Interviewer: How does a binder hold a site where hydrophobic side chains and exposed strand backbone lie among acidic residues? That is the problem on this bacterial lactoylglutathione lyase.

The target sequence is: MKLKFNHIGIACENISEVIVFLESTFNIVSKSKIIYHENHGVDACLLTNDDGTNIELVSGKNIESFVKKKQFLYHSCWEVNNIETAIKNFCDNDAVLISEPKESLLFNNRKVAFLYTSVGILELLESE

The starting nanobody is: QVQLVESGGGSVQPGGSLRLSCVVSGYTHKKLIIGWFRQVPGKGLEWVSGIFGPIDMTYYADSVKGRFTISQDNAKNTVYLQMNSLKPEDTAMYYCAAGKRSSKYSGDYAYWGKGTQVTVSS

Modelled complex:
């Protein structure tokens, strides 16, 4: 199974405040609108640093515990060519699927899923 | 091996409340989704709610959102389903189940309790 890194996910109390911080300290070359993802009940915003690194900022009920515990780097996202095959492989290796594949507006309706693993929360993003 | 024991069922009038409990034993529940399903005799299982304890992630069917709340007490290895504003259509046998996948489909859950009856009638 081949994995390609896509982004880090940052848990935020207030996305707008974190945007201000990143724009003041990083070299942000791209910033999306803040988009509400009804499928996951969260707001999200994608930023790209000048080195090509993508940073996703997320806020909402299901990530409040990460903010409270100050676990701000709460997920990483990896592209896979077949999301159901990848899910099966991870779950066969002691991961738990915590969010079923759903389309993501932030990623042009590509399917995403979330897994709880021994190396943290992994987001899978289906290849274009 | 995982064992699940439900309790807290009973009879209540419409608009009333009940709290169901699911005690999880036999293995660590921290790596499992705990779900509640319900069944009216002669009907299929209907998914109601779920929780993934390690990150306190909760899930609800549209039919119960705003009325039911799932929660946990890790010290007691117990998952609770608080059922408020109960309606006659909530009458069913309620089961807790455990699996490795957040799913509304009963076939994705490997471990099942024996159920507790909830009856909502005048």
């Amino acid at each position: 199974m081949k994995l390609k890194f896509n982004h880090i996910g940052i848990a935020c109390e207030n996305i707008s405040e974190v945007i201000v911080f990143l724009e003041s300290t990083f070299n942000i070359v791209s910033k999306s609108k803040i988009i509400y993802h009804e499928n996951h009940g969260v707001d999200a915003c994608l930023l790209t640093n000048d080195d090509g690194t993508n940073i996703e900022l997320v806020s909402g009920k299901n990530i409040e515990s990460f903010v409270k515990k100050k676990q701000f780097l709460y997920h990483s996202c990896w592209e896979v060519n077949n999301i159901e095959t990848a899910i099966k492989n991870f779950c066969d290796n002691d991961a738990v699927l915590i969010s079923e594949p759903k389309e993501s507006l932030l990623f042009n309706n590509r399917k995403v899923a979330f897994l709880y693993t021994s190396v943290g929360i992994l987001e899978l993003l289906e290849s274009e | 091996q995982v064992q699940l024991v439900e309790s807290g069922g009973g009879s209540v009038q419409p608009g009333g409340s009940l709290r169901l409990s699911c005690v999880v034993s036999g293995y660590t529940h921290k790596k499992l989704i705990i779900g509640w399903f319900r069944q009216v005799p002669g009907k299929g299982l209907e998914w109601v709610s779920g929780i993934f304890g390690p990150i306190d992630m909760t899930y609800y069917a549209d039919s119960v959102k705003g009325r039911f709340t799932i929660s946990q007490d890790n010290a007691k290895n117990t998952v609770y389903l608080q059922m408020n504003s109960l309606k006659p259509e909530d009458t069913a046998m309620y089961y807790c189940a455990a699996g490795k996948r957040s799913s509304k489909y009963s076939g994705d859950y490997a471990y099942w309790g024996k159920g507790t009856q909830v009856t909502v009638s005048s």

Designer: It has to match each kind of chemistry. All structures and outcomes here are computed rather than measured, so real binding may differ. Numbering runs sequentially along each chain, not by an antibody scheme.

Initially, the binder's I33 in CDR1 and F52, P54, I55, M57 and Y59 in CDR2 cover a patch formed by target F66, V96, I98 and Y116. In CDR3, K100 and S102 pair their backbones with target L97, while K100 forms a salt bridge to target D94, and R101 to target E84 and E100. Each variant mutates the best binder so far, called the reference, and is compared with it.

Interviewer: Would S102V in CDR3 hurt the binder's grip?

Designer: No, binding is predicted to hold steady, so the reference stays. Valine keeps the backbone pairing with target L97 and the packing on I98, and trades serine's other hydrogen bonds for packing against L97 and S99. Binder K31 gains contacts while K100 and R101 lose some, so the changes may cancel.

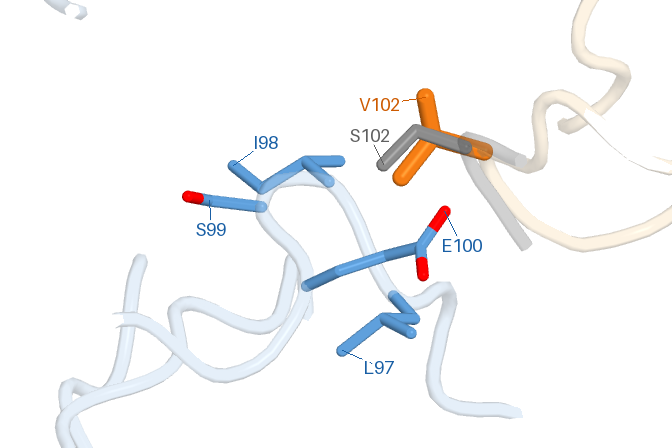
S102V beside target L97, I98 and S99, with the old side chain gray, the new one orange and target residues blue. The close-ups each come from a single predicted structure, whose polar contacts are dashed; only those that persist from model to model count as bonds in the text.

Interviewer: Should I55L in CDR2 be considered a downgrade?

Designer: No, it is a predicted upgrade and becomes the reference. Isoleucine touches target F66 and Y116, whereas leucine touches only Y116. Its different branching may fit more comfortably, but the contacts alone don't explain the gain.

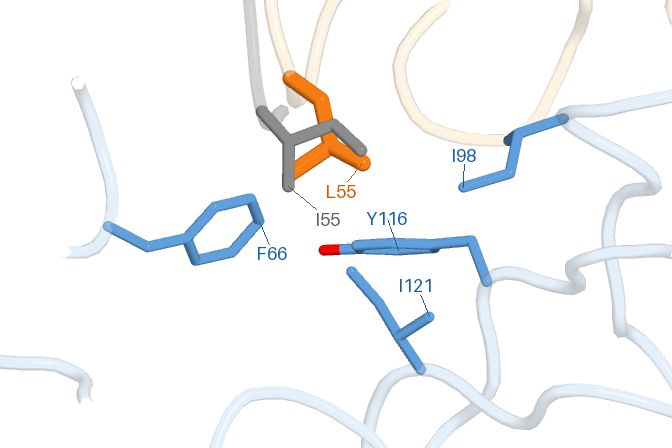
I55L with target F66, I98, Y116 and I121.

Interviewer: Is L55W likely to gain or lose affinity?

Designer: It is predicted to lose a great deal. Leucine rests against target Y116, but with tryptophan the binder cannot be placed reliably. The large indole ring may simply need more room than this position offers.

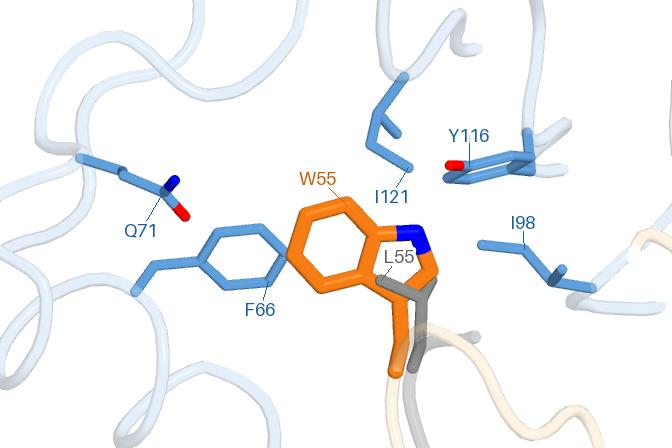
L55W with target F66, Q71 and Y116.

Interviewer: What's the likely effect of K100R in CDR3?

Designer: No real change is expected, and lysine stays. Arginine preserves the contacts with target C91, D94 and L97, adding packing on D94 and a hydrogen bond to its backbone. However, binder K31 loses the salt bridge it makes to D94 in the reference, perhaps offsetting that.

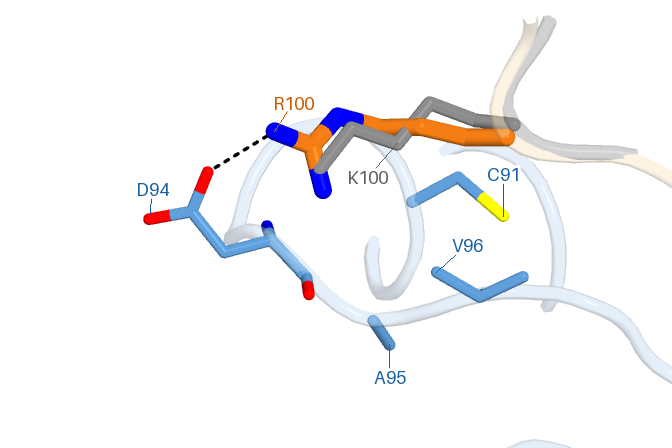
K100R near target C91, D94 and V96.

Interviewer: Would Y27Q, F52M and P54A together loosen the grip?

Designer: Yes, they weaken predicted binding. Position 27 in CDR1 makes no lasting contact either way. In CDR2, methionine still reaches target V96, I98 and Y116, and alanine still meets Y116. Binder L55 gains target I98, while K31 loses its bridge to target D94. Giving up two rigid rings may blur the fit, though no single mutation can be blamed.

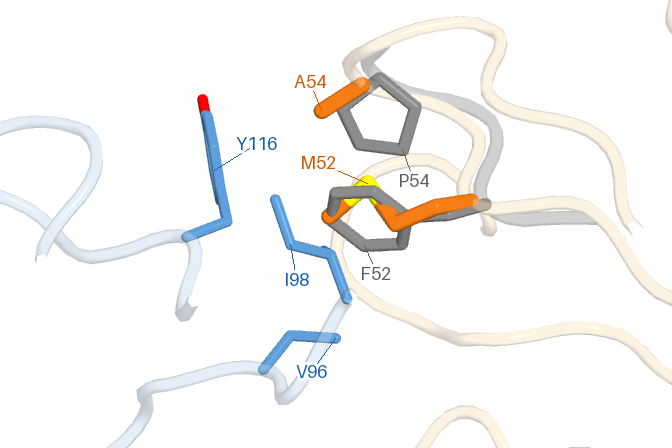
F52M and P54A with target V96, I98 and Y116.

Interviewer: Is combining K100R, Y105D and D108Y in CDR3 a downgrade?

Designer: No, a computed upgrade, and all three carry forward. R100 adds packing against target D94 and V96 and a hydrogen bond to the D94 backbone. Neither D105 nor Y108 contacts the target steadily, but replacing D108 removes a negative charge near target E100. Binder S103 now hydrogen-bonds to that glutamate and R101 reaches target I87, although K31 loses its salt bridge. Since K100R alone is neutral, relief of repulsion is a plausible but unisolated contribution.

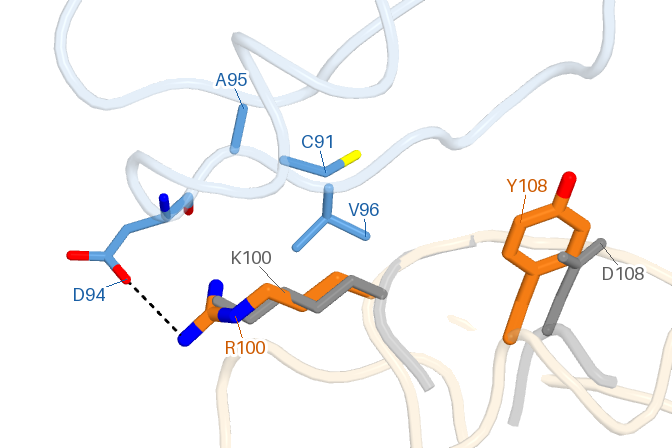
K100R and D108Y, shown with target C91, D94 and V96.

Interviewer: Does S103K stand to gain or lose affinity?

Designer: Lose, according to the prediction. Lysine at this CDR3 position lies against target E100 without serine's hydrogen bond, and binder S102 loses its bond to the backbone of target I98. An opposite charge nearby apparently cannot replace a well-placed hydroxyl.

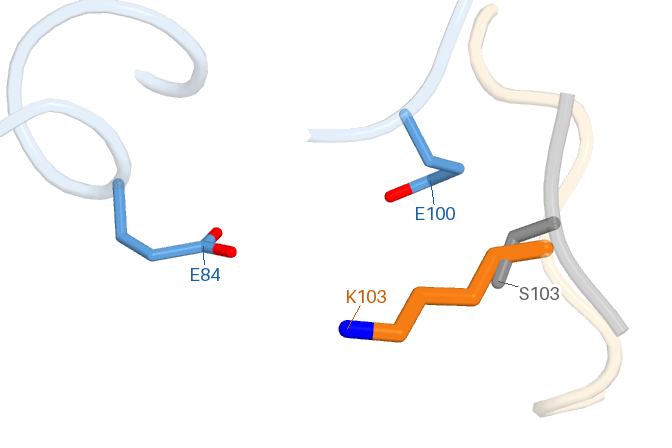
S103K with target E84 and E100.

Interviewer: What should we expect from Y59K, R101E and S102G?

Designer: A large loss in predicted binding, with no dependable bound arrangement. In the reference, Y59 and S102 hydrogen-bond to the target strand, and R101 bridges target E84 and E100. Glutamate would probably repel those acids, glycine could loosen the loop, and lysine takes away the ring that covers target I98. Their shares cannot be separated.

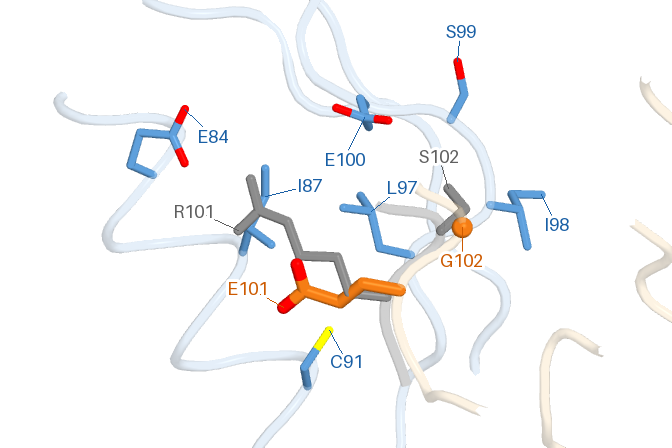
R101E and S102G with target E84, L97, I98 and E100.

Interviewer: Would K31M, S102H and S103H hurt the binder's hold?

Designer: Yes, modelled binding is far weaker. M31 in CDR1 gains packing on target V96 and Y116, while binder R100 loses V96. Both histidines lie against target E100. The backbone pairing with target L97 survives, but the serines' other hydrogen bonds disappear, as does position 102's packing on target I98. Bulky rings may suit this stretch poorly.

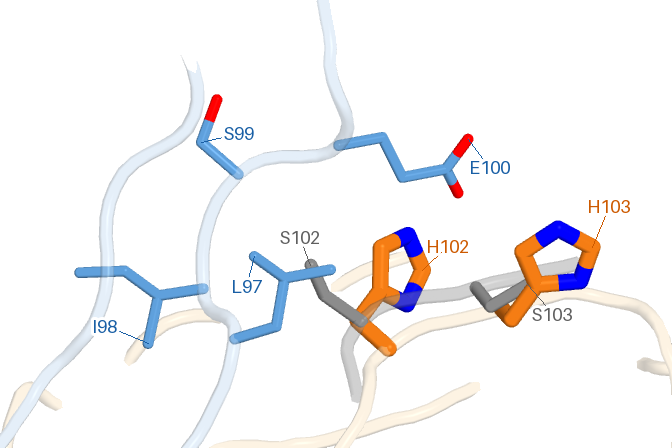
S102H and S103H beside target L97, I98 and E100.

Interviewer: Does the F52R, R101V and S102W variant count as a downgrade?

Designer: Yes, a severe one in the prediction, which finds no convincing placement. The mutations put a charge where F52 covers target V96, I98 and Y116, remove the arginine serving target E84 and E100, and add bulk beside the strand. Any of these could be responsible.

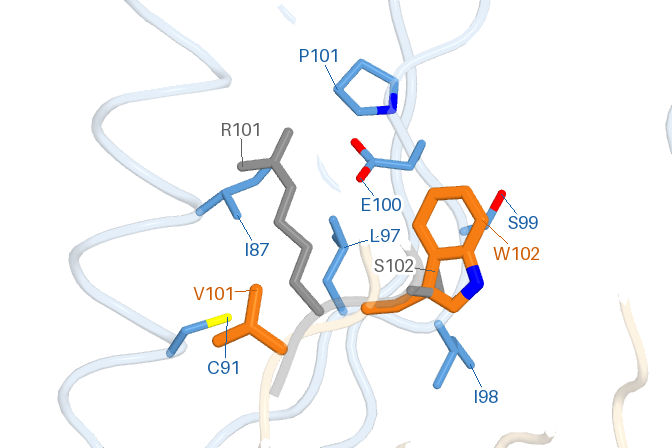
R101V and S102W laid onto the earlier design's pose, with target I87, L97, I98 and E100.

Interviewer: Assess K31F, P54I, R101Y and S102I: affinity gained or lost?

Designer: It is expected to fall. Positions 31 and 54 keep much the same contacts. Y101 lies against target I87, C91 and L97 but cannot form arginine's salt bridges. I102 keeps the backbone pairing without serine's extra hydrogen bonds, and binder S103 lets go of target E100. Packing seems not to repay the lost bonds to the target's glutamates.

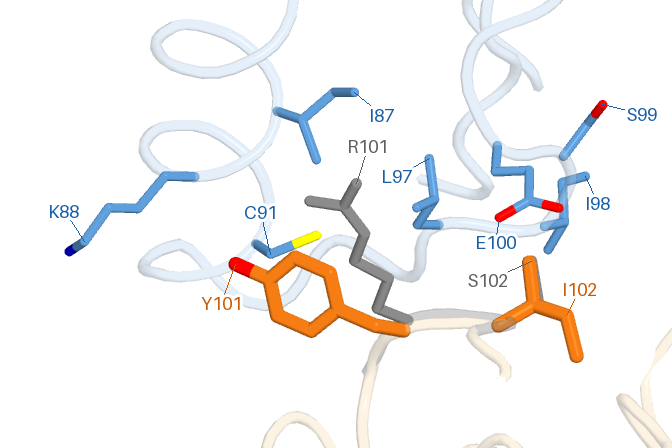
R101Y and S102I with target I87, C91, L97 and I98.

Interviewer: What's the likely effect of R100Y, R101Q, S102N and S103T?

Designer: A large predicted loss. The backbone still pairs with target L97, N102 bonds to target I98, and T103 to target E100. Yet the salt bridges to target D94, E84 and E100 vanish with the arginines, as does some packing. Strand pairing appears insufficient to make up for them.

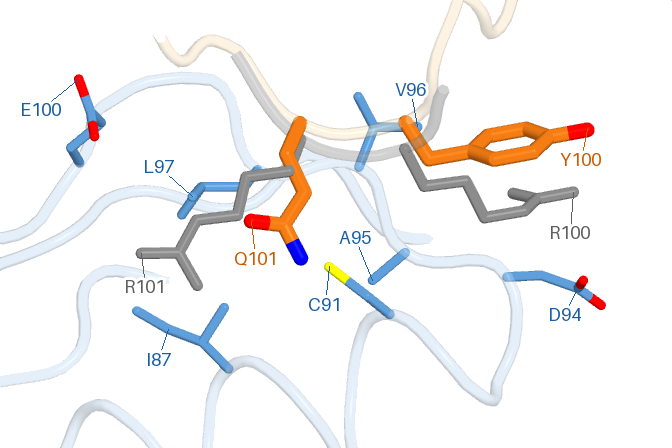
R100Y and R101Q with target C91, D94, L97 and E100.

Interviewer: Would K30R weaken the grip?

Designer: No, computed binding holds steady, and the reference is unchanged. Neither residue at this CDR1 position engages the target consistently, and the charge is conserved.

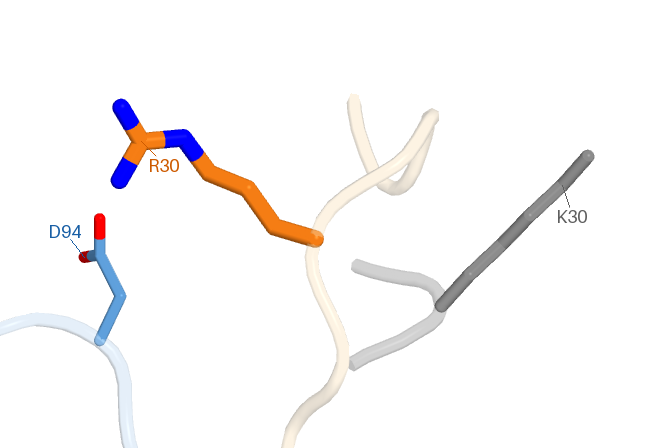
K30R with target D94, the old binder laid onto the new pose.

Interviewer: Are F52W, P54S and L55I together a downgrade from the reference?

Designer: Yes, a large predicted downgrade, with no trustworthy complex. In the reference all three CDR2 residues meet target Y116, and F52 also covers target V96 and I98. Tryptophan may crowd that patch, serine gives up proline's rigidity, and isoleucine reverses an earlier favorable mutation. Which matters most is unclear.

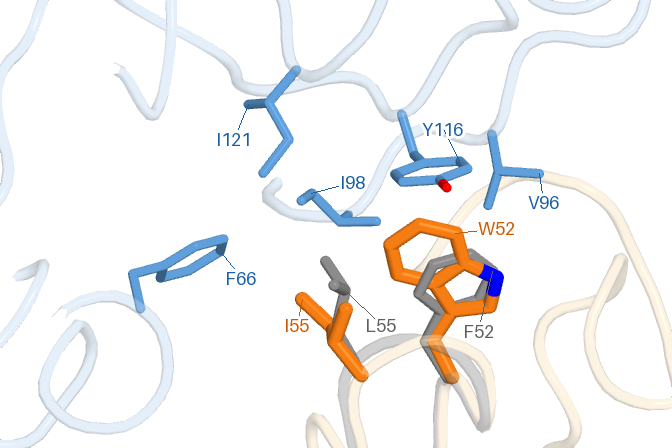
F52W and L55I with target F66, V96, I98 and Y116.

Interviewer: Is F52L on its own likely to gain or lose affinity?

Designer: It is predicted to lose heavily. Phenylalanine spans target V96, I98 and Y116, whereas leucine reaches only V96. Binder K31 picks up a salt bridge to target D94 and packing on V96 and Y116, but binder R100 and R101 both shed contacts. Being hydrophobic seems insufficient at position 52, where the size and flat shape of the ring probably matter too.

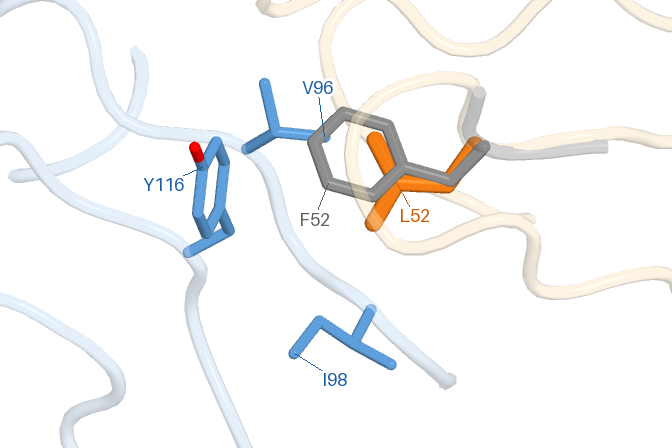
F52L with target V96, I98 and Y116.

Interviewer: What's the likely effect of K31N, M57L, S102V and S106A?

Designer: A gain in predicted binding, and this becomes the reference. N31 meets target Y116, where lysine only grazes V96. L57 takes over methionine's contact with target I98, and A106, like the serine, makes no stable contact. V102 keeps the pairing with target L97 and packing on I98, without serine's extra hydrogen bonds, while binder R101 stops packing against target E100. S102V alone is neutral in the starting design, and the gain cannot be assigned to one mutation.

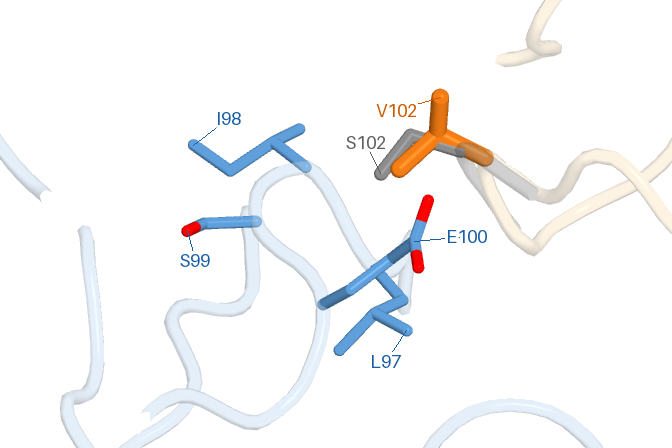
S102V with target L97, I98, S99 and E100.

Interviewer: Would H29S hurt the binder's hold on the target?

Designer: No, binding is expected to stay level, so histidine remains. Neither side chain at this CDR1 position keeps in touch with the target. Binder R100 loses its packing against target C91, apparently at little cost.

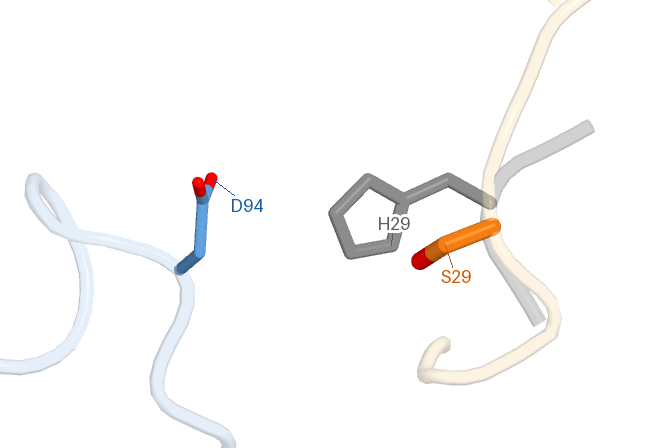
H29S shown with target D94.

Interviewer: Should H29S, L55I, R100K and Y108D together be considered a step down?

Designer: Yes, a predicted step down, and the reference stands. S29 makes no lasting contact, and I55 still meets target Y116. K100 keeps the salt bridge to target D94 and the pairing with L97, but loses packing on C91 and D94 and the bond to the D94 backbone. Y108 only brushes target E84, and D108 gives that up while returning a negative charge to a loop facing acids. Binder R101 also loses target I87. Three of these mutations undo parts of earlier gains, though their separate costs are unknown.

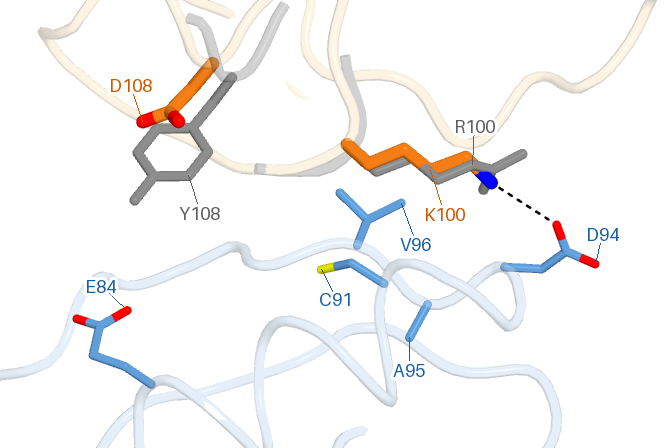
R100K and Y108D with target E84, C91, D94 and V96.

Interviewer: Which design is best overall?

Designer: The one carrying K31N, I55L, M57L, K100R, S102V, Y105D, S106A and D108Y. It is predicted to bind far better than the starting nanobody, and its interface is modelled with confidence.

Its sequence is: QVQLVESGGGSVQPGGSLRLSCVVSGYTHKNLIIGWFRQVPGKGLEWVSGIFGPLDLTYYADSVKGRFTISQDNAKNTVYLQMNSLKPEDTAMYYCAAGRRVSKDAGYYAYWGKGTQVTVSS

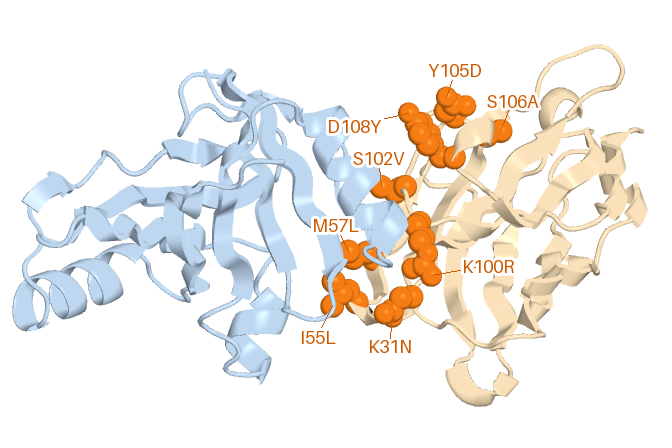
The whole final complex, with the target pale blue, the binder pale orange and the side chains that differ from the start as orange spheres.

Interviewer: So what does this target want from a binder?

Designer: The predictions favor a closely fitted, mostly hydrophobic cover over target V96, I98 and Y116. Binder F52 sits at its center, supported by I33, P54, L55, L57 and Y59, with N31 also touching Y116. Shape matters here: phenylalanine beats leucine at 52, and leucine beats both isoleucine and tryptophan at 55.

In CDR3, they favor backbone pairing from positions 100 and 102 to target L97, a positive side chain at 100 for target D94, and arginine at 101 for target E84. Position 102 does well with a compact residue such as serine or valine, and 103 with serine. They argue against bulky rings at 55, 102 and 103, lysine at 103, replacing F52 or R101, and probably an acid at 108, near the target's glutamates.